Q: The target is a YafQ family toxin of a type II toxin-antitoxin system, from Prevotellaceae: MELKVTTQFKKDLKRYKHHVNLMNSLEIVLCRLQEEGEVAPEYLPHPLRGDYKDCMECHVMDDFLLIWFDKSEPVIKLLRLGSHAELFGKGKKK

The starting antibody Fv, with heavy (HC) and light (LC) chains each numbered sequentially, is: VH: EVQLVESGGGLVQPDGSLRLSCAVSGYKITKTNYLNWIRQTPGKGLEWVASVILFDMQAYNPSVKGRITISRDGSKNTFYLQMNSLRAEDTAVYYCAKDKLPNRYRVLDVWGQGTLVTVSS VL: DIQLTQSPSSLSASVGDRVTITCRASKSIDPDLGEAINWYQQKPGRAPKLLIYASSRLLSGVPSRFSGSGSGTHFTLTISSLQPEDFATYYCQQFEFWLWTFGQGTKVEIK

Folding the sequences together gives this model.
């Protein structure tokens, strides 16, 4: 699988580049996603609804989420990285 | 087996330029692979120079920022260190090193053999 | 920026001796932030080689005579029974914010 990123995802990365544990876990998640098209079960991958229809999310660590679009094989488009509150705001479904 | 081989070192005049290469074998370089350049002055310690991180994000030691550029070429399975405006203090053995995350702690686990850069007066 | 200071700068010891090298950090190392001290061995003319990571974890394939310990600002590398092949320079190292910081090194000479 080829990983592509959005402009927003690059901004999210820059925001968190100093969060060493997050970046380390993210590397592990992205390597498997690139090589196998899926994320390991311990990162709790699942489909999203609503505004993120046709997207997947996983828990990279703690309350930090990765959101990607996987309906364009052989490409996976990485959309967001951030905390639940940052990505969905108050009162939004997880 | 992962192996790293540096090349491109040599003698260069002050204010000159030099491009170092780190040829990688044992895996294919992608945008999720990191690489680090570490230098060592003769008879002195180790100093981090630059790193390529996820999706071509880059980090530089402040002492070299603006003069040194790190890059990746996946088609040649090679990382580069472009050094400009070279000074005497840049004289060192330059290593490329691959990091990994045993138990979530980042380490430099594979090093090349190094290439010597000498900036003469 | 964090600074790592090693002591001693050099030492001489006999085969079979216990050797202890100290690494002092200018600020506390917090494992909850993913911070730790790593230890490398470098023989003359060779690249550094990882021995210890996460302050105390021995890398697979490294002899068990090597051990690491410490927390906060004080860390040690111990060689329990020095061997002729342990002649080298040893470096402590810390990673923080994509910064690789090394101590100045400790040269171990075997008599």
């Amino acid at each position: 699988m080829e990983l592509k990123v959005t402009t927003q995802f690059k901004k999210d990365l820059k925001r968190y580049k100093h969060h060493v544990n997050l970046m380390n876990s993210l590397e592990i998640v992205l390597c498997r996603l690139q090589e196998e098209g899926e994320v390991a079960p311990e990162y709790l991958p699942h489909p999203l609804r609503g505004d993120y229809k046709d997207c997947m999310e996983c828990h990279v660590m703690d309350d930090f989420l990765l959101i990607w679009f996987d309906k364009s094989e052989p490409v996976i488009k990485l959309l967001r990285l951030g905390s639940h509150a940052e990505l969905f705001g108050k009162g939004k479904k997880k | 087996e992962v192996q790293l081989v540096e090349s491109g070192g040599g003698l260069v005049q002050p204010d000159g330029s030099l491009r170092l290469s780190c040829a990688v074998s044992g895996y294919k370089i992608t945008k999720t692979n990191y690489l680090n350049w570490i230098r060592q002055t003769p008879g002195k310690g180790l100093e981090w120079v630059a790193s390529v991180i996820l999706f071509d994000m880059q980090a530089y030691n402040p002492s070299v920022k603006g003069r040194i550029t790190i890059s990746r070429d996946g088609s040649k399975n090679t990382f580069y260190l472009q050094m400009n405006s070279l000074r005497a203090e840049d004289t060192a053995v330059y290593y490329c090193a691959k990091d990994k995350l045993p138990n979530r702690y980042r380490v430099l686990d594979v090093w090349g053999q190094g290439t010597l850069v000498t900036v003469s007066s | 920026d964090i600074q790592l200071t090693q002591s001693p700068s050099s030492l001489s010891a006999s085969v079979g001796d216990r050797v202890t090298i100290t690494c002092r950090a200018s600020k506390s190392i917090d494992p909850d932030l993913g911070e730790a001290i790593n230890w490398y061995q470098q023989k003359p003319g060779r690249a550094p080689k990882l021995l210890i990571y996460a302050s105390s974890r021995l890398l697979s394939g490294v002899p068990s005579r090597f051990s690491g310990s410490g927390s906060g600002t004080h860390f040690t590398l111990t060689i329990s029974s020095l061997q002729p092949e342990d002649f080298a320079t040893y470096y402590c190292q810390q990673f923080e914010f994509w910064l690789w910081t090394f101590g100045q090194g400790t040269k171990v000479e075997i008599k």

A: The structures and binding effects discussed here all come from computation, not from measurement.

Q: What happens with leucine in place of HC Phe55, histidine in place of HC Leu101, isoleucine in place of LC Leu33 and arginine in place of LC Trp98?

A: This variant is predicted to bind more weakly than the start, which remains the reference, meaning the best design so far. Originally, HC Phe55 lies against the target's Leu3, Val5, Phe9, Leu13, Leu30 and Leu78, and HC Leu101 against its Asn24, Glu27 and Ile28, while both LC residues only graze it. The variant cannot be placed reliably on the target. A smaller side chain may cover the hydrophobic patch poorly, but no substitution can be singled out.

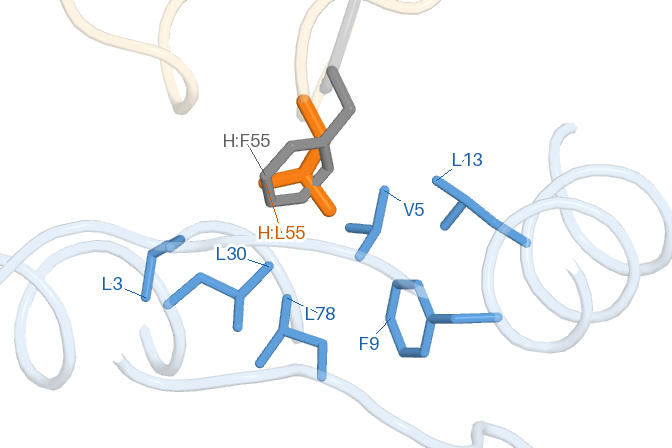
Leucine in place of HC Phe55 near target Val5, Phe9, Leu13 and Leu78, with the old side chain gray, the new one orange and target residues blue. Only one of the repeated predictions is pictured each time, with dashes for its possible hydrogen bonds; the discussion ignores those that don't recur across predictions.

Q: What about isoleucine in place of HC Leu54?

A: It is predicted to weaken binding, so leucine stays. Leucine rests on target Leu26 and Leu30, whereas the isoleucine variant has no dependable modelled position. Both are hydrophobic and equal in size, which suggests that branching next to the backbone suits this site poorly.

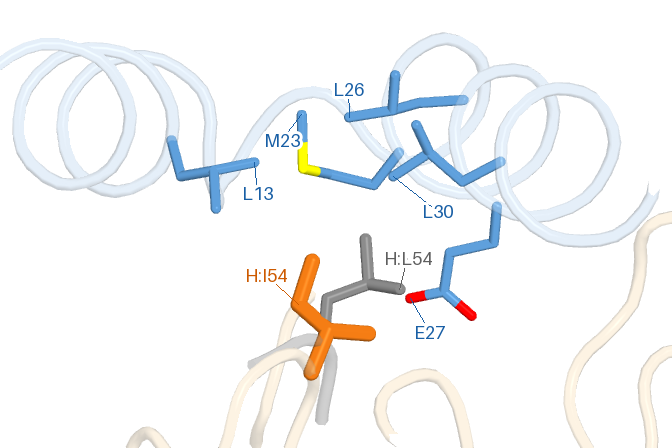
Isoleucine in place of HC Leu54, with target Leu13, Met23, Leu26, Glu27 and Leu30.

Q: And glutamate in place of HC Met57?

A: This variant is predicted to bind more tightly and becomes the reference. Methionine lies against target Leu13. Glutamate keeps that contact, adds one with target Lys14 and forms a salt bridge with target Lys17. Its carbon stem apparently preserves the packing while its negative charge complements the nearby lysines.

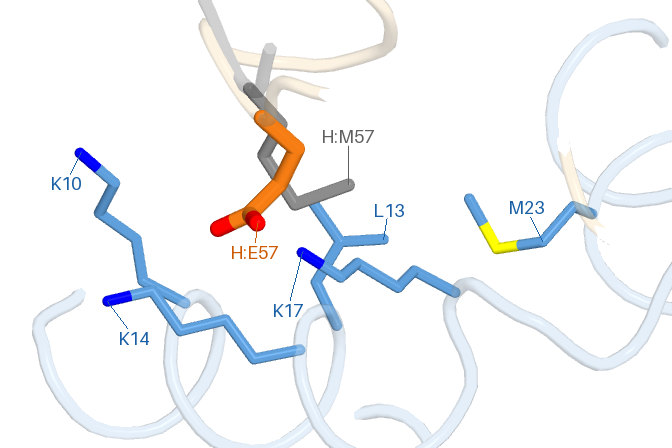
Glutamate in place of HC Met57, with target Lys10, Leu13, Lys14 and Lys17.

Q: How does threonine in place of LC Leu33 fare?

A: It is predicted to be neutral and is not kept. Either side chain only brushes target Val20 and Asn21, so there is probably little to gain or lose.

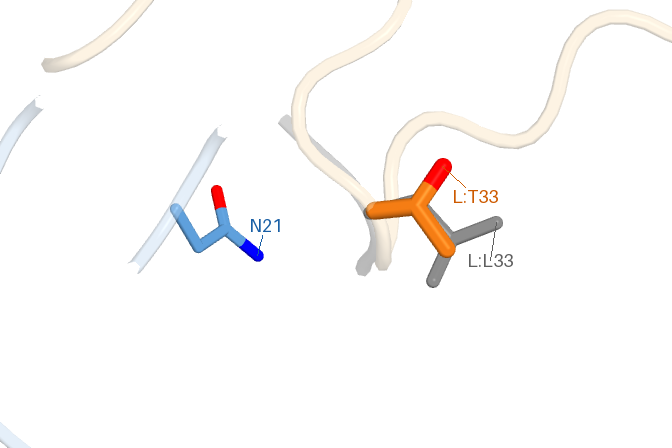
Threonine in place of LC Leu33, beside target Asn21.

Q: What comes of isoleucine in place of HC Thr30, tyrosine in place of HC Leu54, isoleucine in place of LC Leu33 and leucine in place of LC Trp98?

A: The result is expected to be a far weaker binder, and the reference stands. In the reference, HC Thr30 hydrogen-bonds to target Gln34, LC Trp98 bonds to the backbone of target Lys17, and HC Leu54 nestles among target Leu13, Met23, Leu26 and Leu30. The new contacts are too uncertain to describe. Isoleucine and leucine cannot make side-chain hydrogen bonds, and tyrosine may crowd its site, but their effects cannot be separated.

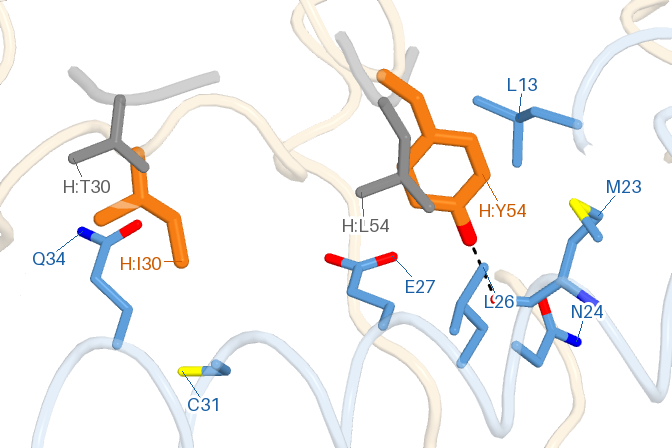
Tyrosine in place of HC Leu54 and isoleucine in place of HC Thr30, with target residues including Leu13, Met23, Leu26 and Gln34.

Q: What does tyrosine in place of HC Gln58 do?

A: It is predicted to be deleterious and is dropped. The glutamine's backbone hydrogen-bonds to target Lys17, whereas tyrosine hardly reaches that residue. Since the lost bond uses the backbone, the bulky ring may act by shifting the loop.

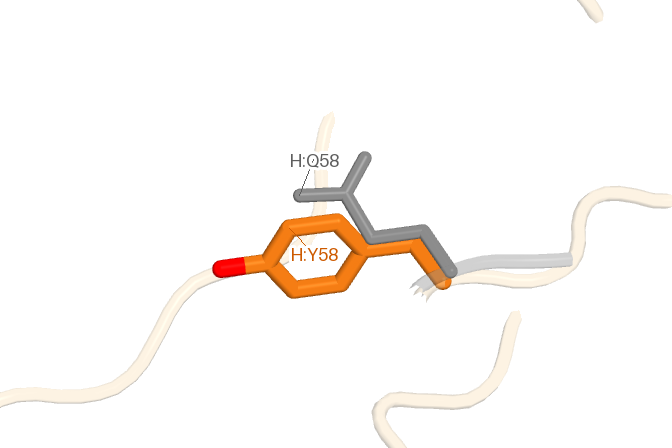
Tyrosine in place of HC Gln58, with no target residue close enough to be drawn.

Q: And tryptophan in place of HC Leu54?

A: This is predicted to weaken binding greatly, so leucine is retained. Leucine fits among target Leu13, Met23, Leu26 and Leu30, but no trustworthy arrangement emerges with tryptophan. The double ring is probably too large. Together with the isoleucine result, this suggests that the site needs a particular shape as well as hydrophobicity.

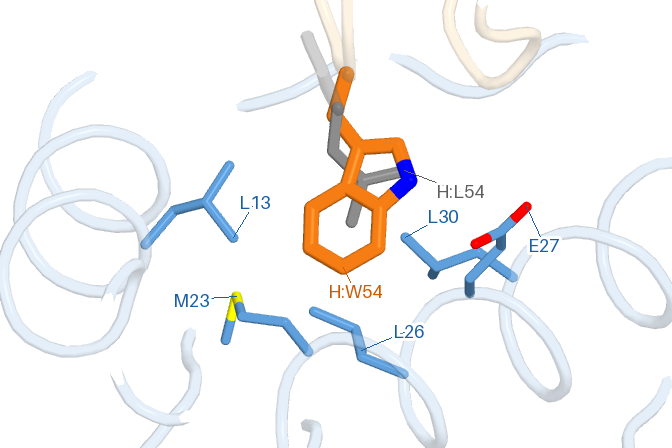
Tryptophan in place of HC Leu54, with target Leu13, Met23, Leu26 and Leu30.

Q: What about leucine in place of LC Phe97?

A: Predicted binding is about the same, and the reference holds. The ring's packing against target His18 gives way to glancing contacts with target His18 and Val20, and HC Arg104 loses its backbone hydrogen bond to target Asn24. The contacts do not explain why these losses cost so little.

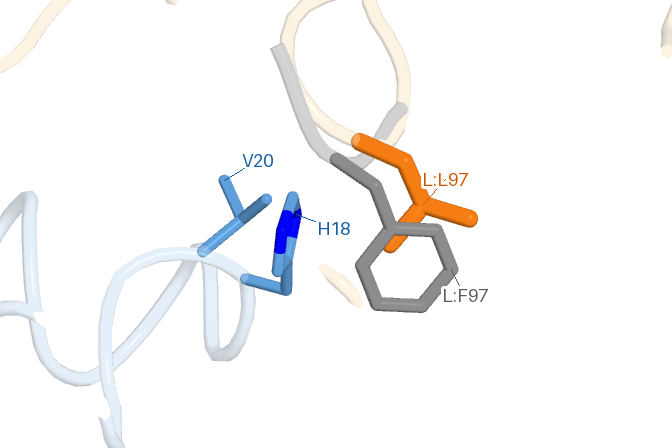
Leucine in place of LC Phe97, beside target His18 and Val20.

Q: How does a variant fare with isoleucine in place of HC Leu101, glutamine in place of HC Arg104, tryptophan in place of LC Phe95 and tyrosine in place of LC Phe97?

A: It is predicted to bind far more weakly, and none of these is kept. HC Ile101 still meets target Asn24 and Glu27 but no longer Ile28. HC Gln104 keeps the backbone bond to target Asn24 but lacks arginine's hydrogen bonds to target Ser25 and Tyr43. LC Trp95 stays on target Val20, while LC Tyr97 touches target Lys17 as well as His18.

Elsewhere, HC Leu54 loses contact with target Leu26, and HC Glu57 with target Leu13 and Lys14. Glutamine's shorter reach may matter, but the losses are spread across the interface and no single cause is isolated.

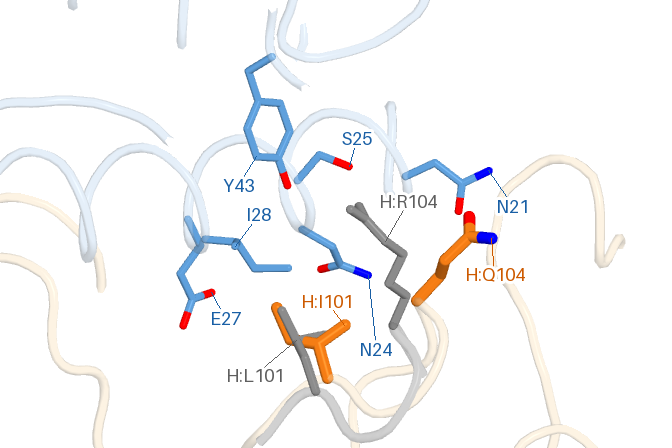
Isoleucine in place of HC Leu101 and glutamine in place of HC Arg104, with target Asn24, Ser25, Glu27, Ile28 and Tyr43.

Q: What does lysine in place of LC Phe97 do?

A: It is predicted to strengthen binding and joins the reference. Where phenylalanine leans on target His18, lysine makes a hydrogen bond to it through its own backbone. Leucine here is predicted to be neutral, so removing the ring seems insufficient. A flexible, polar side chain may let the loop settle differently, though no salt bridge appears.

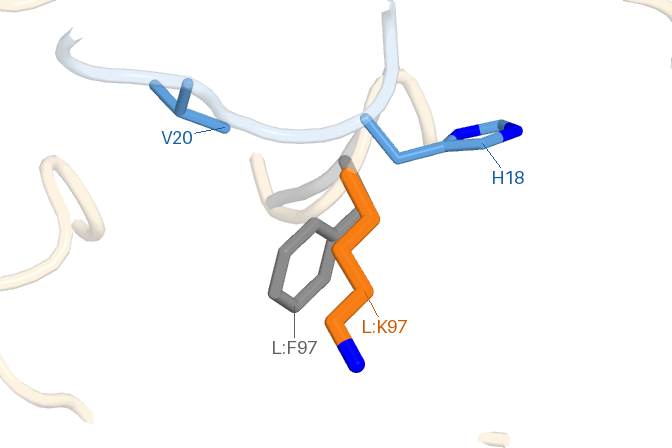
Lysine in place of LC Phe97, beside target His18 and Val20.

Q: And asparagine in place of LC Leu33?

A: The variant is expected to bind about as well as the reference, which is unchanged. Like leucine, asparagine merely skims target Val20 and Asn21, finding no steady partner for its amide.

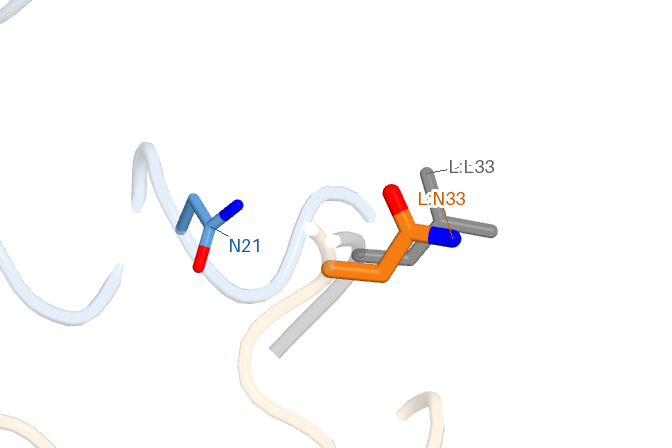
Asparagine in place of LC Leu33, beside target Asn21.

Q: What about serine in place of LC Asp32?

A: It is predicted to be neutral, so the reference stays. Both residues hydrogen-bond to target Asn21 through the backbone, which may be why the negative charge is dispensable.

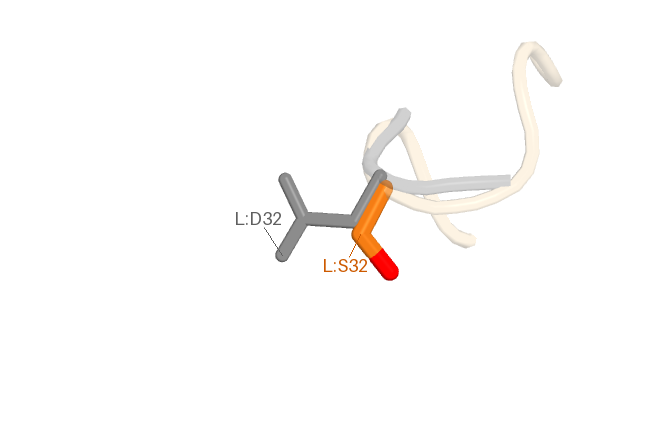
Serine in place of LC Asp32, with no target residue near enough to be drawn.

Q: How does valine in place of HC Thr32 fare?

A: Little change in binding is predicted, and threonine remains. Its hydroxyl hydrogen-bonds to target Gln34, while the similarly shaped but nonpolar valine rests against target Cys31. The exchange appears roughly even.

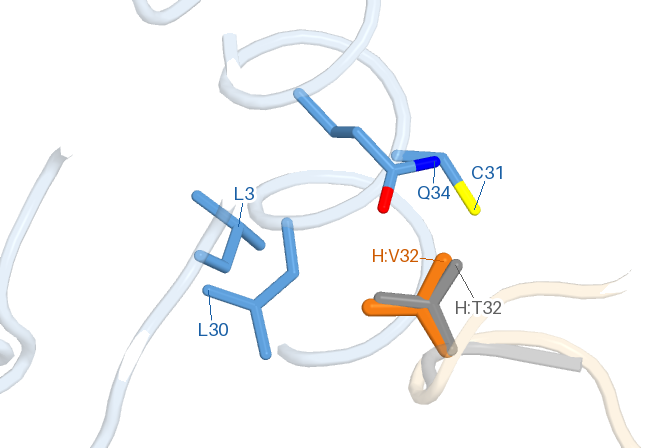
Valine in place of HC Thr32, with target Leu3, Leu30, Cys31 and Gln34.

Q: What happens with threonine in place of HC Gln58, glutamate in place of HC Ala59, serine in place of LC Asp32 and methionine in place of LC Trp98?

A: This variant is expected to be a stronger binder, and all four enter the reference. HC Ala59 and LC Trp98 have no steady target contact in the preceding reference. Now HC Glu59 forms a salt bridge with target Lys17 and both hydrogen-bonds to and lies against target His18, which LC Met98 also touches. HC Thr58 and LC Ser32 preserve the backbone bonds to target Lys17 and Asn21, respectively.

Another acid beside the lysine and added packing around the histidine are plausible reasons. However, only the serine also appears alone, where it is predicted to be neutral, so the credit belongs to the group.

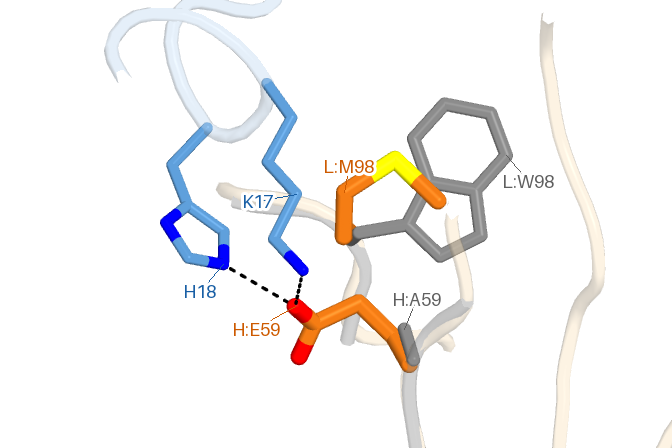
Glutamate in place of HC Ala59 and methionine in place of LC Trp98, with target Lys17 and His18.

Q: On this reference, what does asparagine in place of LC Leu33 do?

A: Again it is predicted to be neutral and is not adopted. Contact with target Val20 and Asn21 is faint both before and after.

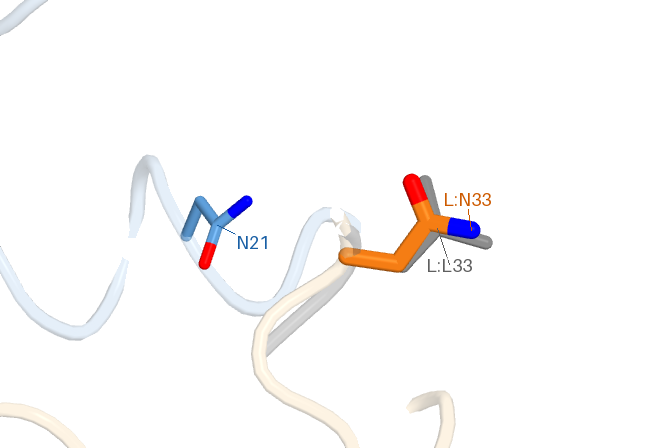
Asparagine in place of LC Leu33, near target Asn21.

Q: What comes of isoleucine in place of HC Phe55, asparagine in place of HC Asp56, proline in place of LC Gly34 and tyrosine in place of LC Phe95?

A: Together they are predicted to be strongly deleterious, and the reference stands. HC Ile55 still touches target Val5 and Leu13, but loses phenylalanine's contacts with target Leu3, Phe9 and Leu78 and its backbone bond to target Lys10. HC Asn56 loses aspartate's faint contact with that lysine. LC Pro34, which has no backbone NH, rests against target Asn21 without glycine's hydrogen bond, and LC Tyr95 stays on target Val20.

Elsewhere, HC Glu57 loses a salt bridge with target Lys10, HC Leu54 its packing with target Leu13, and HC Glu59 its packing with target His18. HC Lys31 gains a bond to the backbone of target Leu3, and HC Thr32 settles against target Leu30 and Cys31, apparently without compensating. Poorer coverage of the hydrophobic patch is a likely contributor, though it is not isolated.

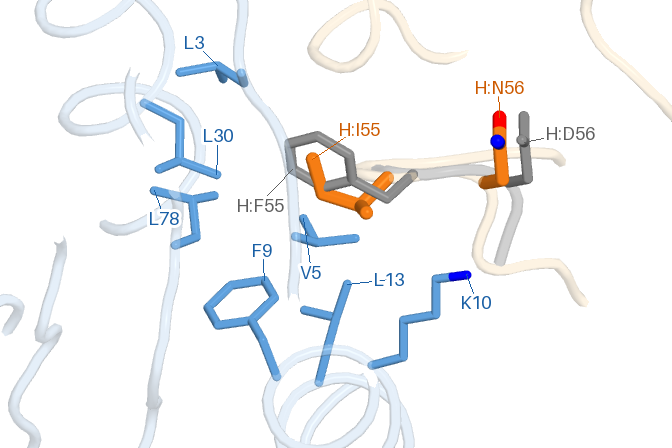
Isoleucine in place of HC Phe55 and asparagine in place of HC Asp56, with target Leu3, Val5, Phe9, Lys10, Leu13 and Leu78.

Q: And valine in place of HC Thr32 on this reference?

A: It is expected to leave binding much as it is and is not kept. Threonine now only grazes target Leu3, Glu27, Leu30, Cys31 and Gln34. Valine sits against target Cys31, and HC Phe55 gains contact with target Leu30, but this packing seems to add little.

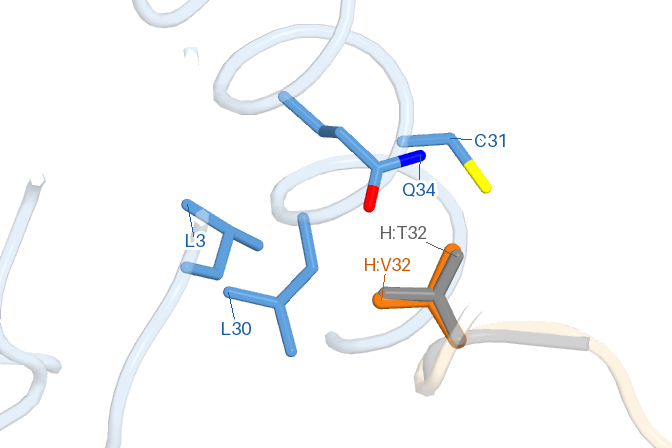
Valine in place of HC Thr32, near target Leu3, Leu30, Cys31 and Gln34.

Q: What about phenylalanine in place of LC Leu33?

A: It is predicted to be neutral, so leucine stays. Even this larger side chain only skirts target Val20 and Asn21, as leucine does, consistent with a tolerant position at the rim.

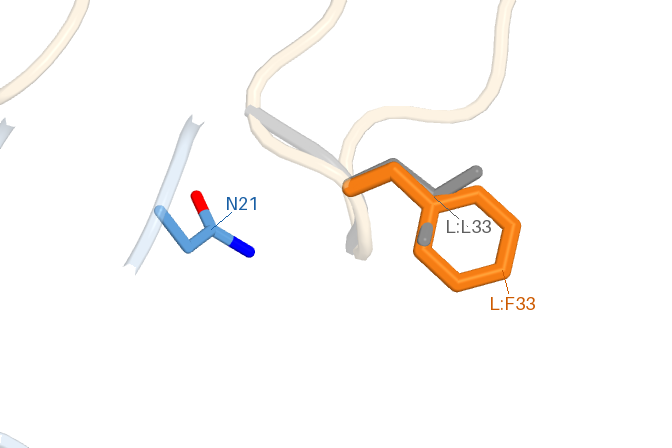
Phenylalanine in place of LC Leu33, beside target Asn21.

Q: Which design is best overall?

A: The current reference is predicted to bind far more tightly than the start, with a confidently modelled interface. It carries HC Glu57, Thr58 and Glu59, and LC Ser32, Lys97 and Met98: VH: EVQLVESGGGLVQPDGSLRLSCAVSGYKITKTNYLNWIRQTPGKGLEWVASVILFDETEYNPSVKGRITISRDGSKNTFYLQMNSLRAEDTAVYYCAKDKLPNRYRVLDVWGQGTLVTVSS VL: DIQLTQSPSSLSASVGDRVTITCRASKSIDPSLGEAINWYQQKPGRAPKLLIYASSRLLSGVPSRFSGSGSGTHFTLTISSLQPEDFATYYCQQFEKMLWTFGQGTKVEIK

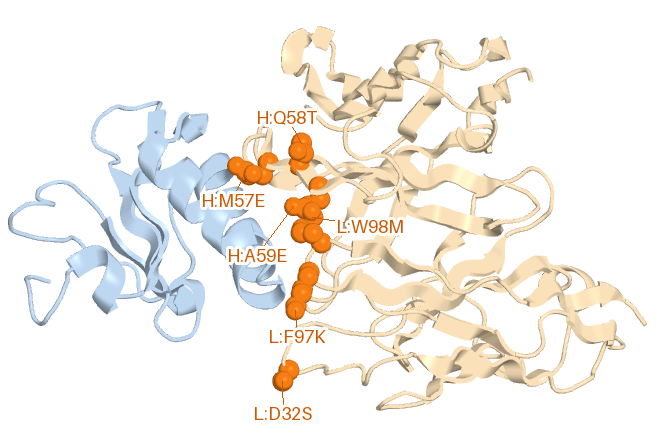
The whole final complex, with the target pale blue, the binder pale orange and side chains that differ from the start as orange spheres.

Q: What does this target want from a binder?

A: The predictions favor a closely fitted hydrophobic center, with HC Phe55 spanning the target's patch around Phe9 and Leu13, and HC Leu54 beside target Leu26 and Leu30. Next to it they favor acidic side chains facing target Lys10, Lys17 and His18: HC Glu57 on its own evidence, and HC Glu59 as part of a group. Near target His18 they favor flexible LC Lys97, with LC Met98 supported only in combination.

They also favor keeping HC Leu101 against target Ile28 and the long HC Arg104 reaching target Ser25 and Tyr43, though that evidence comes from combined substitutions. HC Thr30 bonding to target Gln34, HC Arg106 pairing with target Glu27 and LC Phe95 covering target Val20 persist, but are never varied alone. HC Thr32 and LC positions 32 and 33 appear tolerant.

The predictions disfavor isoleucine or a bulky ring at HC position 54, tyrosine at HC position 58 and, less certainly, smaller aliphatic side chains in place of HC Phe55.